The surface covered here is a patch of strands and loops on the target, an FlgD/Vpr Ig-like domain-containing protein from a Poribacteria bacterium. It offers aromatic and greasy side chains, exposed strand backbone, and several positively charged residues. The binder is an 85-residue minibinder that meets this patch mainly with its first helix, the loop after it, and the start of its second helix. All structures and verdicts on binding below are computed; none comes from an experiment.

Target sequence: MWDYRSVDEPSSVESRGKKLVTLGQIKRTQLFQNYPNPFNPETWIPYRLADASDVQITIYDARGTVVRQLDLGHQRAGAYQTRGRAAHWDGTNETGEKVSSGVYFYQLQADNVSLLRKMVILQ
Starting binder sequence: DKEKIRILKFLLIFLKSIYENDYDDDIVDTVKELFSEFLSGESDELIREFERYYKEKDKEKFKEVIKKLIEFVERELEKAEEEEQ

The two are predicted to dock like this:
Amino acid sequence: MWDYRSVDEPSSVESRGKKLVTLGQIKRTQLFQNYPNPFNPETWIPYRLADASDVQITIYDARGTVVRQLDLGHQRAGAYQTRGRAAHWDGTNETGEKVSSGVYFYQLQADNVSLLRKMVILQ
Amino acid sequence: DKEKIRILKFLLIFLKSIYENDYDDDIVDTVKELFSEFLSGESDELIREFERYYKEKDKEKFKEVIKKLIEFVERELEKAEEEEQ
């Protein structure tokens, strides 16, 4: 009979707080679903960085036209998922005009890593 | 055609993201729609394989099809860029 305690799993802890923080280290850069989604008029774009990176988010419409670029600058490795740390888009193009309701895509570029996801704006 | 060049570049972003990362139904559906609208014909067999291996959850074959799609789109992009000159 299989016993989960007999599996060779790496221990996550040497039970002290500072080592637990180390075990939470980010292994790969990730881009997550924006929230809220659908949104009106603004949304937050959560991501995690495995390495310190120069970060940019490019927003495209459904035909692949660039609508907005968000230059987030150089950022340390870490989680950027809460409203105070995540990227923010207010639903406007480069001239500050509200974009049409519909499907948009956001691309995270973090140095040589490129990740893309879909979002929906209702405005 | 400038719109075709833009769509091909956009498709590469999708395909490379899927190749390297997790993906979902929305991204897969978008790829299918764009190929159907702008690249039907030569790519139809590859798109059928793309759909099949996605549904089967065959990660290895799905990555192989994605690589073939990337190569196809890169060739189409090169052709489209040469025609603009």
């Amino acid at each position: 009979m299989w016993d989960y305690r007999s599996v060779d799993e790496p221990s996550s802890v040497e039970s002290r707080g500072k080592k637990l923080v180390t075990l939470g280290q980010i292994k790969r850069t990730q881009l997550f679903q924006n929230y809220p989604n659908p949104f009106n008029p603004e949304t937050w774009i959560p991501y995690r960085l495995a390495d310190a990176s120069d970060v940019q988010i490019t927003i495209y419409d459904a035909r692949g036209t660039v609508v907005r670029q968000l230059d987030l600058g150089h950022q340390r490795a870490g989680a950027y998922q809460t409203r105070g740390r995540a990227a923010h888009w207010d639903g406007t193009n480069e001239t500050g005009e509200k974009v049409s309701s519909g499907v948009y895509f956001y691309q995270l570029q973090a140095d040589n890593v490129s990740l893309l996801r879909k979002m929906v704006i209702l405005q | 055609d400038k719109e075709k060049i833009r769509i091909l570049k956009f498709l590469l972003i999708f395909l490379k993201s899927i190749y390297e990362n997790d993906y979902d139904d929305d991204i897969v559906d978008t790829v299918k729609e764009l190929f159907s609208e702008f690249l039907s014909g030569e790519s139809d067999e590859l798109i059928r394989e793309f759909e099949r291996y996605y549904k089967e959850k065959d990660k290895e074959k799905f990555k192989e099809v994605i690589k073939k799609l990337i190569e196809f789109v890169e060739r189409e992009l090169e052709k489209a860029e040469e025609e603009e000159q």

The starting binder is the first reference. Each round tests one or two replacements on the current reference, and a variant becomes the new reference only if the calculation prefers it.

Q: Two acids are lengthened: glutamate in place of Asp22, in the loop, and glutamate in place of Asp26, at the start of helix 2. Does the extra length matter?

A: It is predicted to leave binding about unchanged, so the reference stays. Glu22 keeps Asp22's salt bridge with the target's Arg28. Glu26 still lies against the target's Lys118 but loses the salt bridge Asp26 made there, and the modelled pose shifts. Keeping both negative charges probably limits the cost.

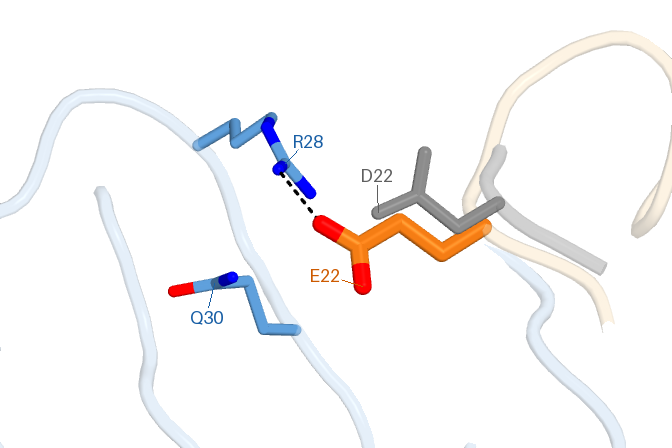
Glutamate in place of Asp22, near the target's Arg28 and Gln30, with the old side chain gray, the new one orange and the target blue. In every panel, a dashed line is a polar contact in that particular model; only those that persist from model to model count as bonds in the text.

Q: Next come tyrosine in place of Phe10, midway along helix 1, and alanine in place of Ile27, in helix 2. How does the pair fare?

A: It underperforms the reference in silico by a wide margin and is dropped. Phe10 sits among the target's Tyr60, Arg63, Gly64 and Phe105, while Ile27 only grazes Leu116 and Arg117. The variant has no reliable modelled placement, so its contacts cannot be read, and the pair alone cannot say which change does the harm.

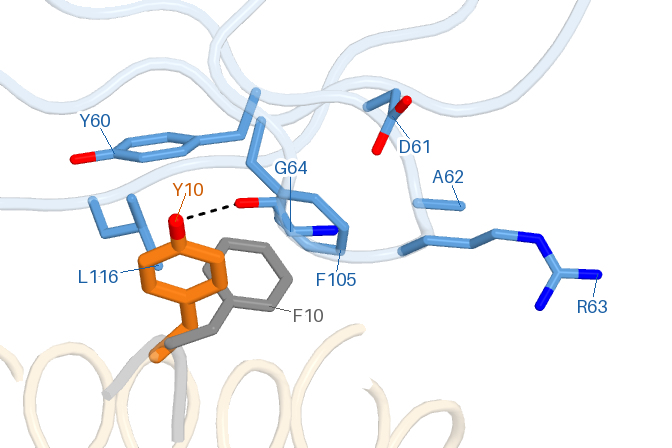
Tyrosine in place of Phe10, with the target's Tyr60, Arg63, Gly64 and Phe105 among the residues drawn.

Q: What if tyrosine in place of Phe10 is tried alone?

A: The calculation strongly disfavors it, and the reference stands. This single change is therefore enough to spoil the prediction. Tyrosine is phenylalanine plus a polar hydroxyl, which may be poorly accommodated where Phe10 packs against Tyr60, Arg63, Gly64 and Phe105 of the target. Again, no dependable pose shows where the new ring goes.

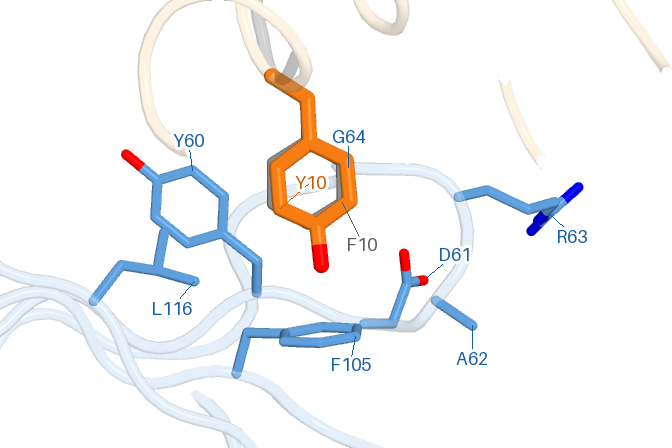
Tyrosine in place of Phe10, laid onto the earlier design's pose beside the target's Tyr60, Arg63, Gly64 and Phe105.

Q: Further along helix 1, leucine in place of Ser17 trades a small polar side chain for a larger greasy one. Is that a good exchange?

A: It is predicted to bind more weakly, so Ser17 remains. The serine side chain hydrogen-bonds to the backbone of the target's Leu116. Leucine cannot make such a bond, a likely reason for the loss, though the variant's own position is uncertain.

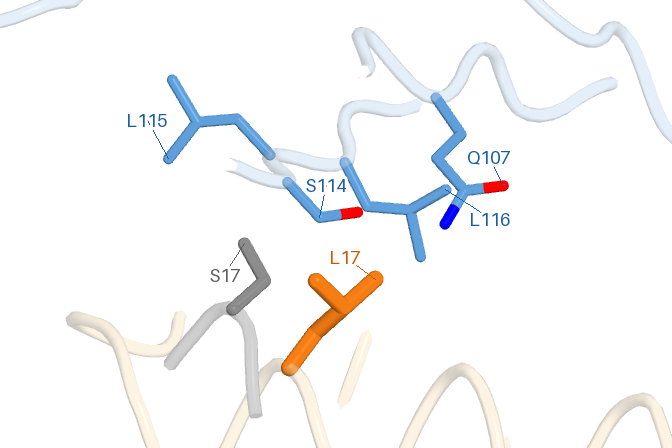
Leucine in place of Ser17, near the target's Ser114, Leu115 and Leu116.

Q: This round joins tyrosine in place of Arg6, early in helix 1, with leucine in place of Asn21, in the loop. What happens?

A: The pair is predicted to diminish binding severely and is rejected. Arg6 hydrogen-bonds to the backbone of the target's Arg63 and to Thr65, and lies along Gly64 and Thr65; Asn21 rests on Leu115. Tyrosine lacks arginine's charge and much of its hydrogen-bonding capacity, which may contribute, but the two changes are not separated and no trustworthy pose emerges.

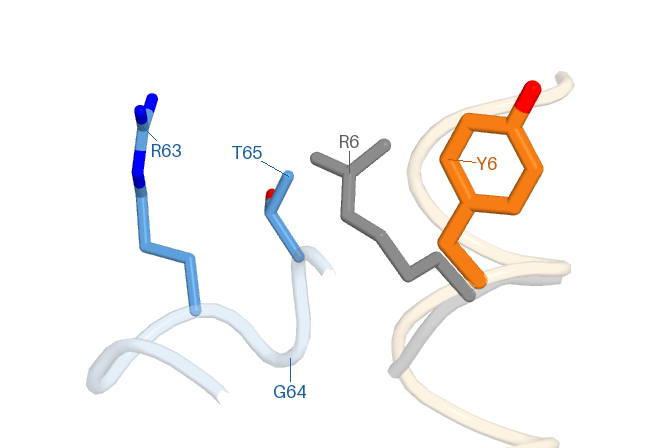
Tyrosine in place of Arg6, laid onto the earlier design's pose near the target's Arg63, Gly64 and Thr65.

Q: Serine in place of Asp26 removes a negative charge at the start of helix 2. Is the charge needed?

A: The calculation sees little difference, and the reference is kept. Asp26 both touches the target's Lys118 and forms a salt bridge with it; Ser26 keeps the touch and loses the bridge. That salt bridge seems to add little to the predicted binding.

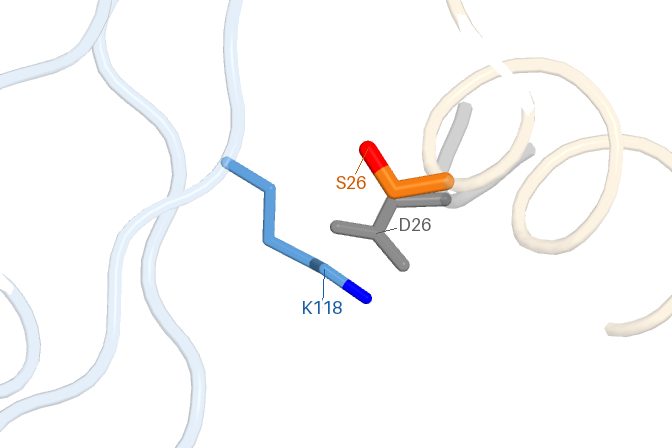
Serine in place of Asp26, beside the target's Lys118.

Q: Position 10 returns, now with histidine in place of Phe10. Does a different aromatic ring fit?

A: It is predicted to bind far more weakly, and Phe10 stays. Histidine keeps an aromatic ring but is more polar than phenylalanine, as tyrosine is. Both results suggest that this spot, among the target's Tyr60, Arg63, Gly64 and Phe105, prefers a purely greasy ring. The histidine's placement is itself unresolved.

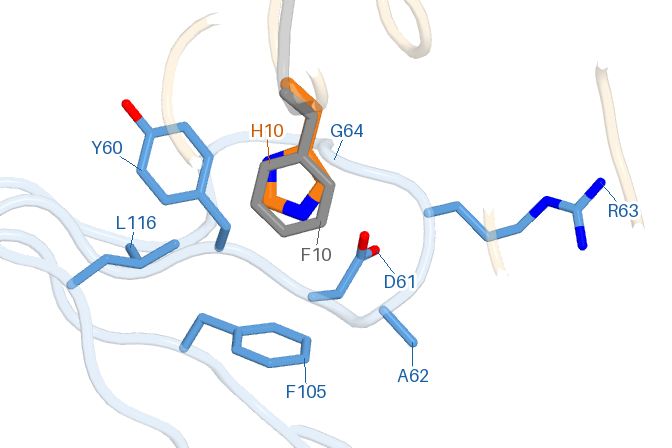
Histidine in place of Phe10, with the target's Tyr60, Arg63, Gly64 and Phe105 among the residues drawn.

Q: Proline in place of Asp22, in the loop, is combined with alanine in place of Ile27, in helix 2. Can the reference absorb both?

A: The pair underperforms in silico and is not carried forward. Asp22 loses its salt bridge with the target's Arg28, and Ile27 its light contact with Leu116 and Arg117; neither new side chain holds a lasting contact. Proline has no charge to offer Arg28, one possible factor, but the blame cannot be divided.

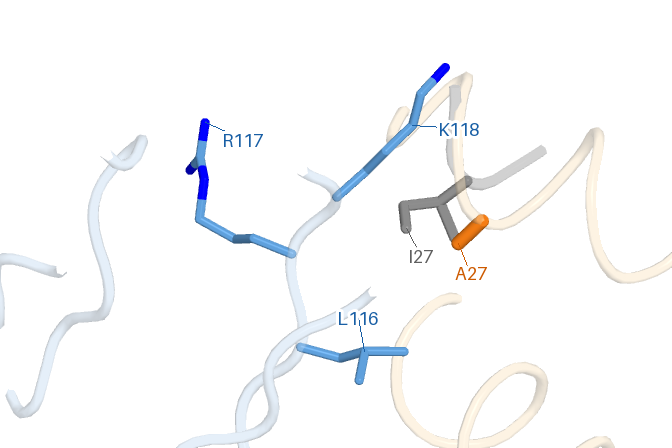
Alanine in place of Ile27, near the target's Leu116, Arg117 and Lys118.

Q: Lysine in place of Glu3, near the start of helix 1, reverses a charge, while alanine in place of Leu34, in helix 2, trims a greasy side chain. What is the verdict?

A: Heavily disfavored by the calculation, the pair leaves the reference as it was. Glu3 lightly meets the target's Arg63, and Leu34 lightly meets Ala62. Lysine would set positive charge near positive Arg63, so repulsion may play a part. The joint test and unsettled pose prevent a firmer reading.

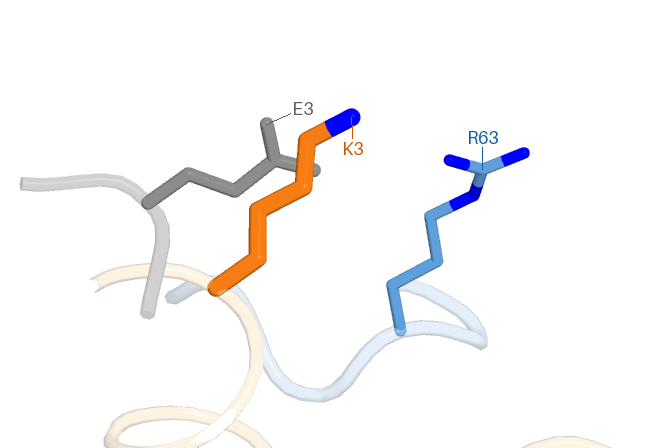
Lysine in place of Glu3, near the target's Arg63.

Q: Histidine in place of Phe14, one helical turn beyond Phe10, makes the same swap at another position. Does it behave the same way?

A: No: it outperforms the reference in silico by a wide margin and becomes the new reference. His14 still rests against the target's Phe105 and Leu116, as Phe14 did. Elsewhere, Ser17 and Asp22 now touch Leu115, and Asp22 hydrogen-bonds to the backbone of the target's Leu31. Histidine's extra polarity appears tolerable here, but the contacts do not fully explain so large a gain.

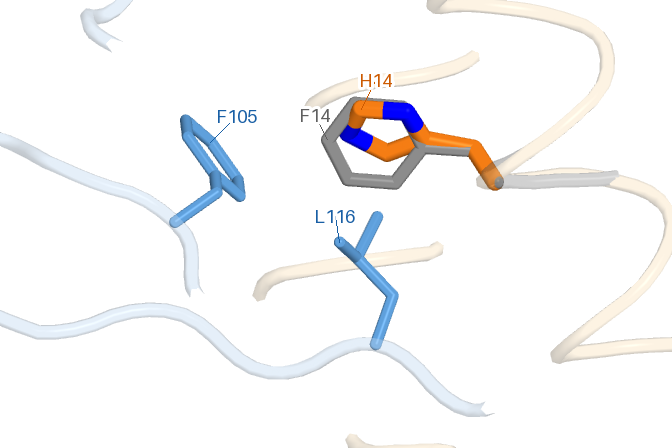
Histidine in place of Phe14, against the target's Phe105 and Leu116.

Q: On this new reference, histidine in place of Tyr23 alters the loop. Does it help?

A: The predicted binding hardly moves, so Tyr23 stays. Both side chains merely brush the target's Arg117. Nearby Asp22 loses its contacts with Leu31 and Leu115 and its salt bridge with Arg117, yet the verdict holds steady, suggesting these contacts matter little.

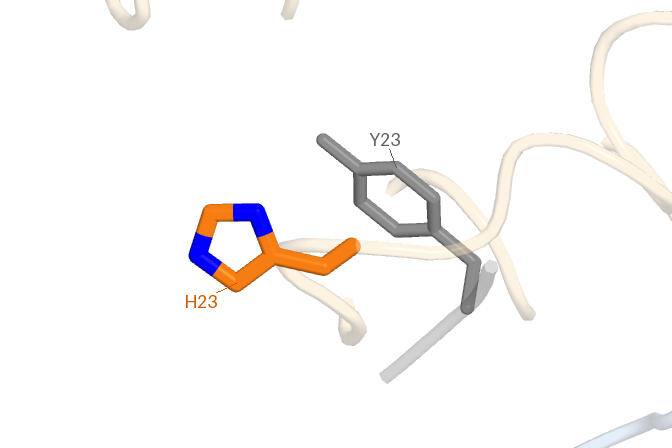
Histidine in place of Tyr23, with the old binder laid onto the new pose and no target residue close enough to be drawn.

Q: Glycine in place of Glu3 and arginine in place of Asp26 together strip away two negative charges and add a positive one. How does that suit the target?

A: Badly, by prediction: the pair binds far more weakly and is discarded. In the reference, Glu3 pairs with the target's Arg63 and Asp26 with Lys118. Arginine would face Lys118 with like charge, so repulsion is a reasonable suspicion. Neither change is isolated, and the pose is unreliable.

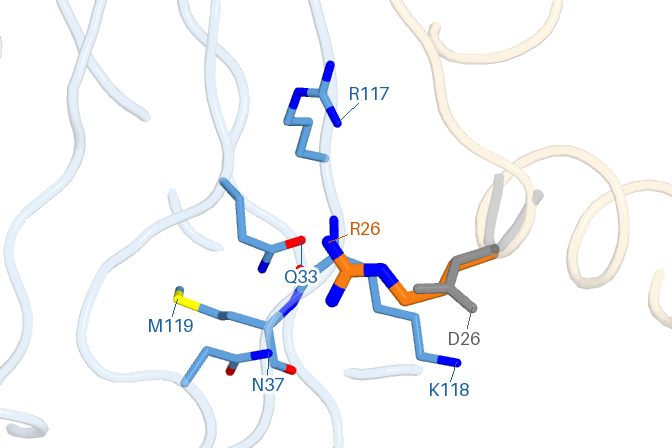
Arginine in place of Asp26, laid onto the earlier design's pose near the target's Arg117 and Lys118.

Q: Methionine in place of Arg6, in helix 1, comes with glutamate in place of Tyr23, in the loop. Can a greasy chain stand in for the arginine?

A: The pair is predicted to diminish binding greatly, and the reference remains. Arg6's hydrogen bonds to the target's Arg63 backbone and Thr65 are beyond methionine's chemistry, a plausible cause. Tyr23 has only a faint contact with Arg117 to lose. Still, the changes come together, without a confident placement.

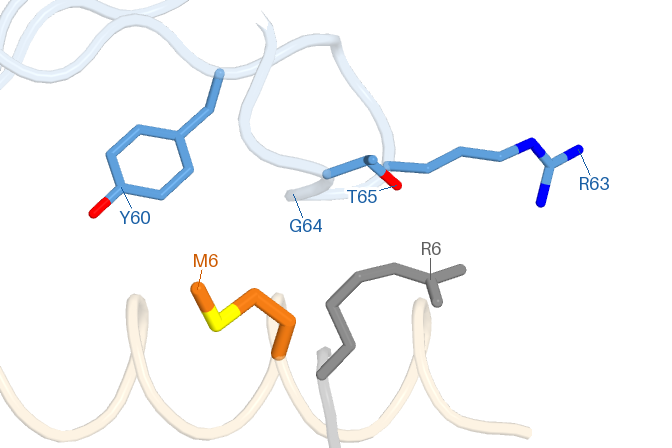
Methionine in place of Arg6, near the target's Arg63, Gly64 and Thr65.

Q: Glutamate in place of Tyr23 appears again, this time with glutamine in place of Glu20, near the end of helix 1. What does this pairing do?

A: It is predicted to boost binding strongly and becomes the reference. Glu20 lay against the target's Leu115; Gln20 instead hydrogen-bonds to the backbone of Ser114, which may help. Glu23 finds no stable partner, and Asp22 again loses its contacts with Leu31, Leu115 and Arg117. The pair shares the credit.

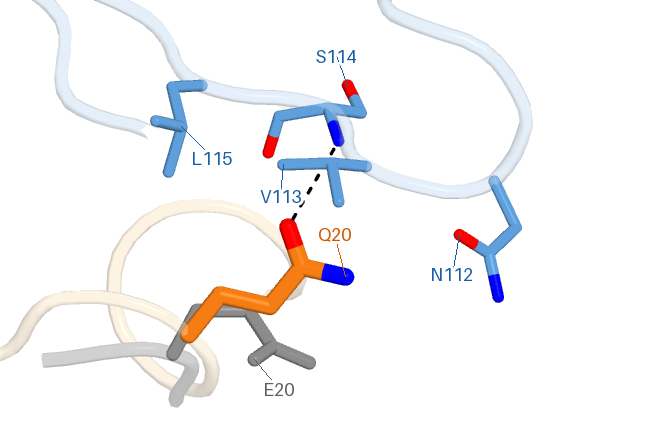
Glutamine in place of Glu20, near the target's Asn112, Ser114 and Leu115.

Q: In helix 2, tyrosine in place of Asp26 is joined by aspartate in place of Glu37. Does the reference tolerate them?

A: The variant falls far behind in silico, and the reference is retained. Asp37 preserves Glu37's salt bridge with the target's Arg63, but Tyr26 loses all steady contact with Lys118. Since serine was tolerated at position 26, losing the charge is an unlikely sole cause; tyrosine's bulk may matter. The pair is not resolved further.

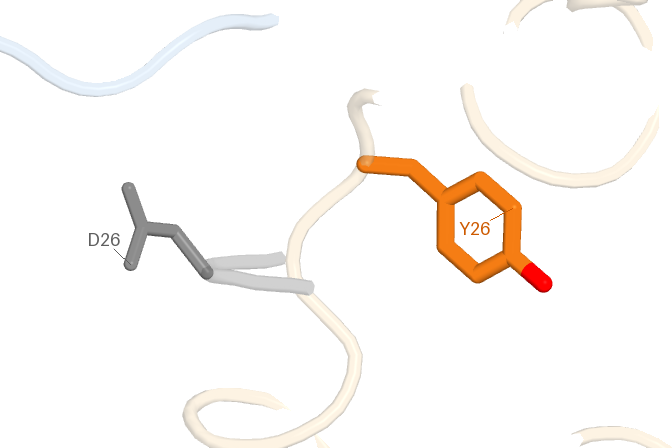
Tyrosine in place of Asp26, with the old binder laid onto the new pose and no target residue close enough to be drawn.

Q: Tyrosine in place of Leu34, in helix 2, offers a hydroxyl near a target loop. Is it used?

A: It is, yet predicted binding stays about level and the reference is unchanged. Leu34 has no lasting contact, whereas Tyr34 hydrogen-bonds to the backbone of the target's Ala62. Meanwhile Phe10 loses its contact with Arg63, which may offset the gain.

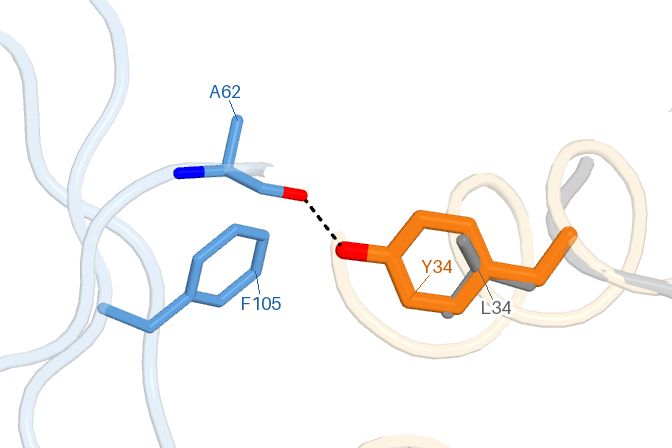
Tyrosine in place of Leu34, near the target's Ala62 and Phe105.

Q: Two polar positions in helix 1 are shortened: alanine in place of Ser17 and asparagine in place of Gln20. Do the smaller side chains suffice?

A: The calculation disfavors them, so both originals stay. Ala17 still touches the target's Leu115 and Leu116 but gives up the hydrogen bond to Leu116's backbone. Asn20 just skims Ser114 and Leu115, without Gln20's hydrogen bond to Ser114's backbone. The pose shifts and Asn21 gains contact with Leu115. Losing two hydrogen bonds probably outweighs that, though their shares are unknown.

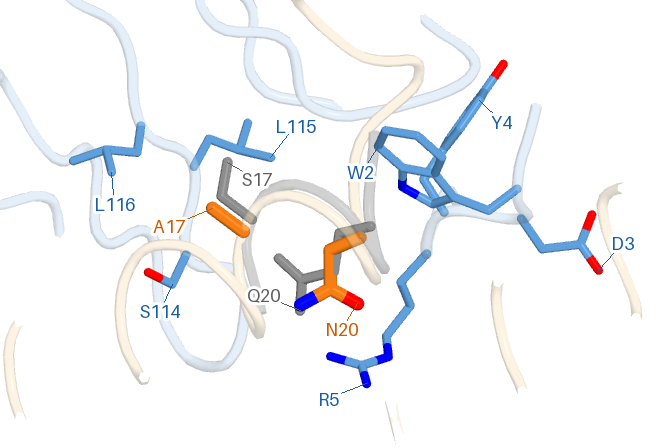
Alanine in place of Ser17 and asparagine in place of Gln20, near the target's Ser114, Leu115 and Leu116.

Q: Glycine in place of Asn21 and glycine in place of Asp22 strip the loop of two side chains. What is lost?

A: Little, it seems: the pair is predicted to bind more tightly and becomes the reference. Asn21 only skimmed the target's Leu115, and Asp22 had no steady partner. Gly22 now lightly meets Leu115 and Leu116, while Gln20 adds a hydrogen bond to the backbone of Asn112, a possible source of the gain. The glycines are not tested apart.

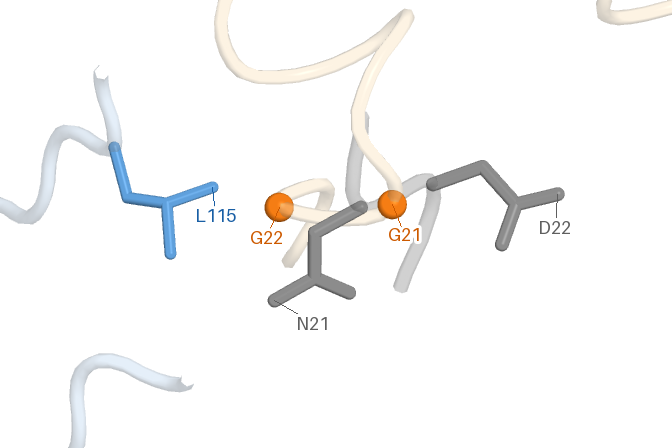
Glycine in place of Asn21 and Asp22, near the target's Leu115.

This last reference is the best design overall, predicted to bind far more tightly than the starting one. It carries His14, Gln20, Gly21, Gly22 and Glu23.

Final binder sequence: DKEKIRILKFLLIHLKSIYQGGEDDDIVDTVKELFSEFLSGESDELIREFERYYKEKDKEKFKEVIKKLIEFVERELEKAEEEEQ

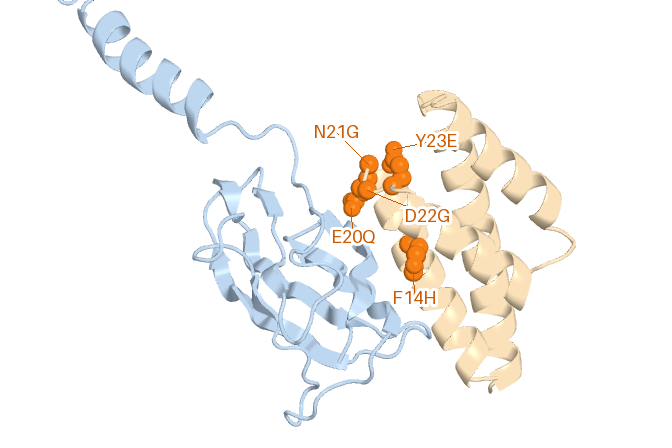
The whole final complex, with the target pale blue, the binder pale orange, and the side chains that differ from the start shown as orange spheres.

What does this target want from a binder? The predictions favor a purely greasy aromatic ring at position 10, against the target's Tyr60, Arg63, Gly64 and Phe105; tyrosine and histidine both fail there. Position 14, against Phe105 and Leu116, instead favors histidine over phenylalanine. Serine at 17 is best kept for its hydrogen bond to the strand backbone: leucine alone is worse, and alanine falls within a losing pair. Glutamine at 20 looks suited to the backbone of Asn112 and Ser114, though its gain came alongside Glu23.

Arginine at 6 appears valuable beside Arg63, Gly64 and Thr65, since both pairs that remove it fail badly. Near the target's Arg63 and Lys118, positive or bulky replacements are suspect. An acid at 3 seems prudent, while 26 accepts glutamate or serine but fares badly in pairs bringing arginine or tyrosine. In the loop, glycines at 21 and 22 are favored together, whereas leucine at 21 and proline at 22 appear only in losing pairs.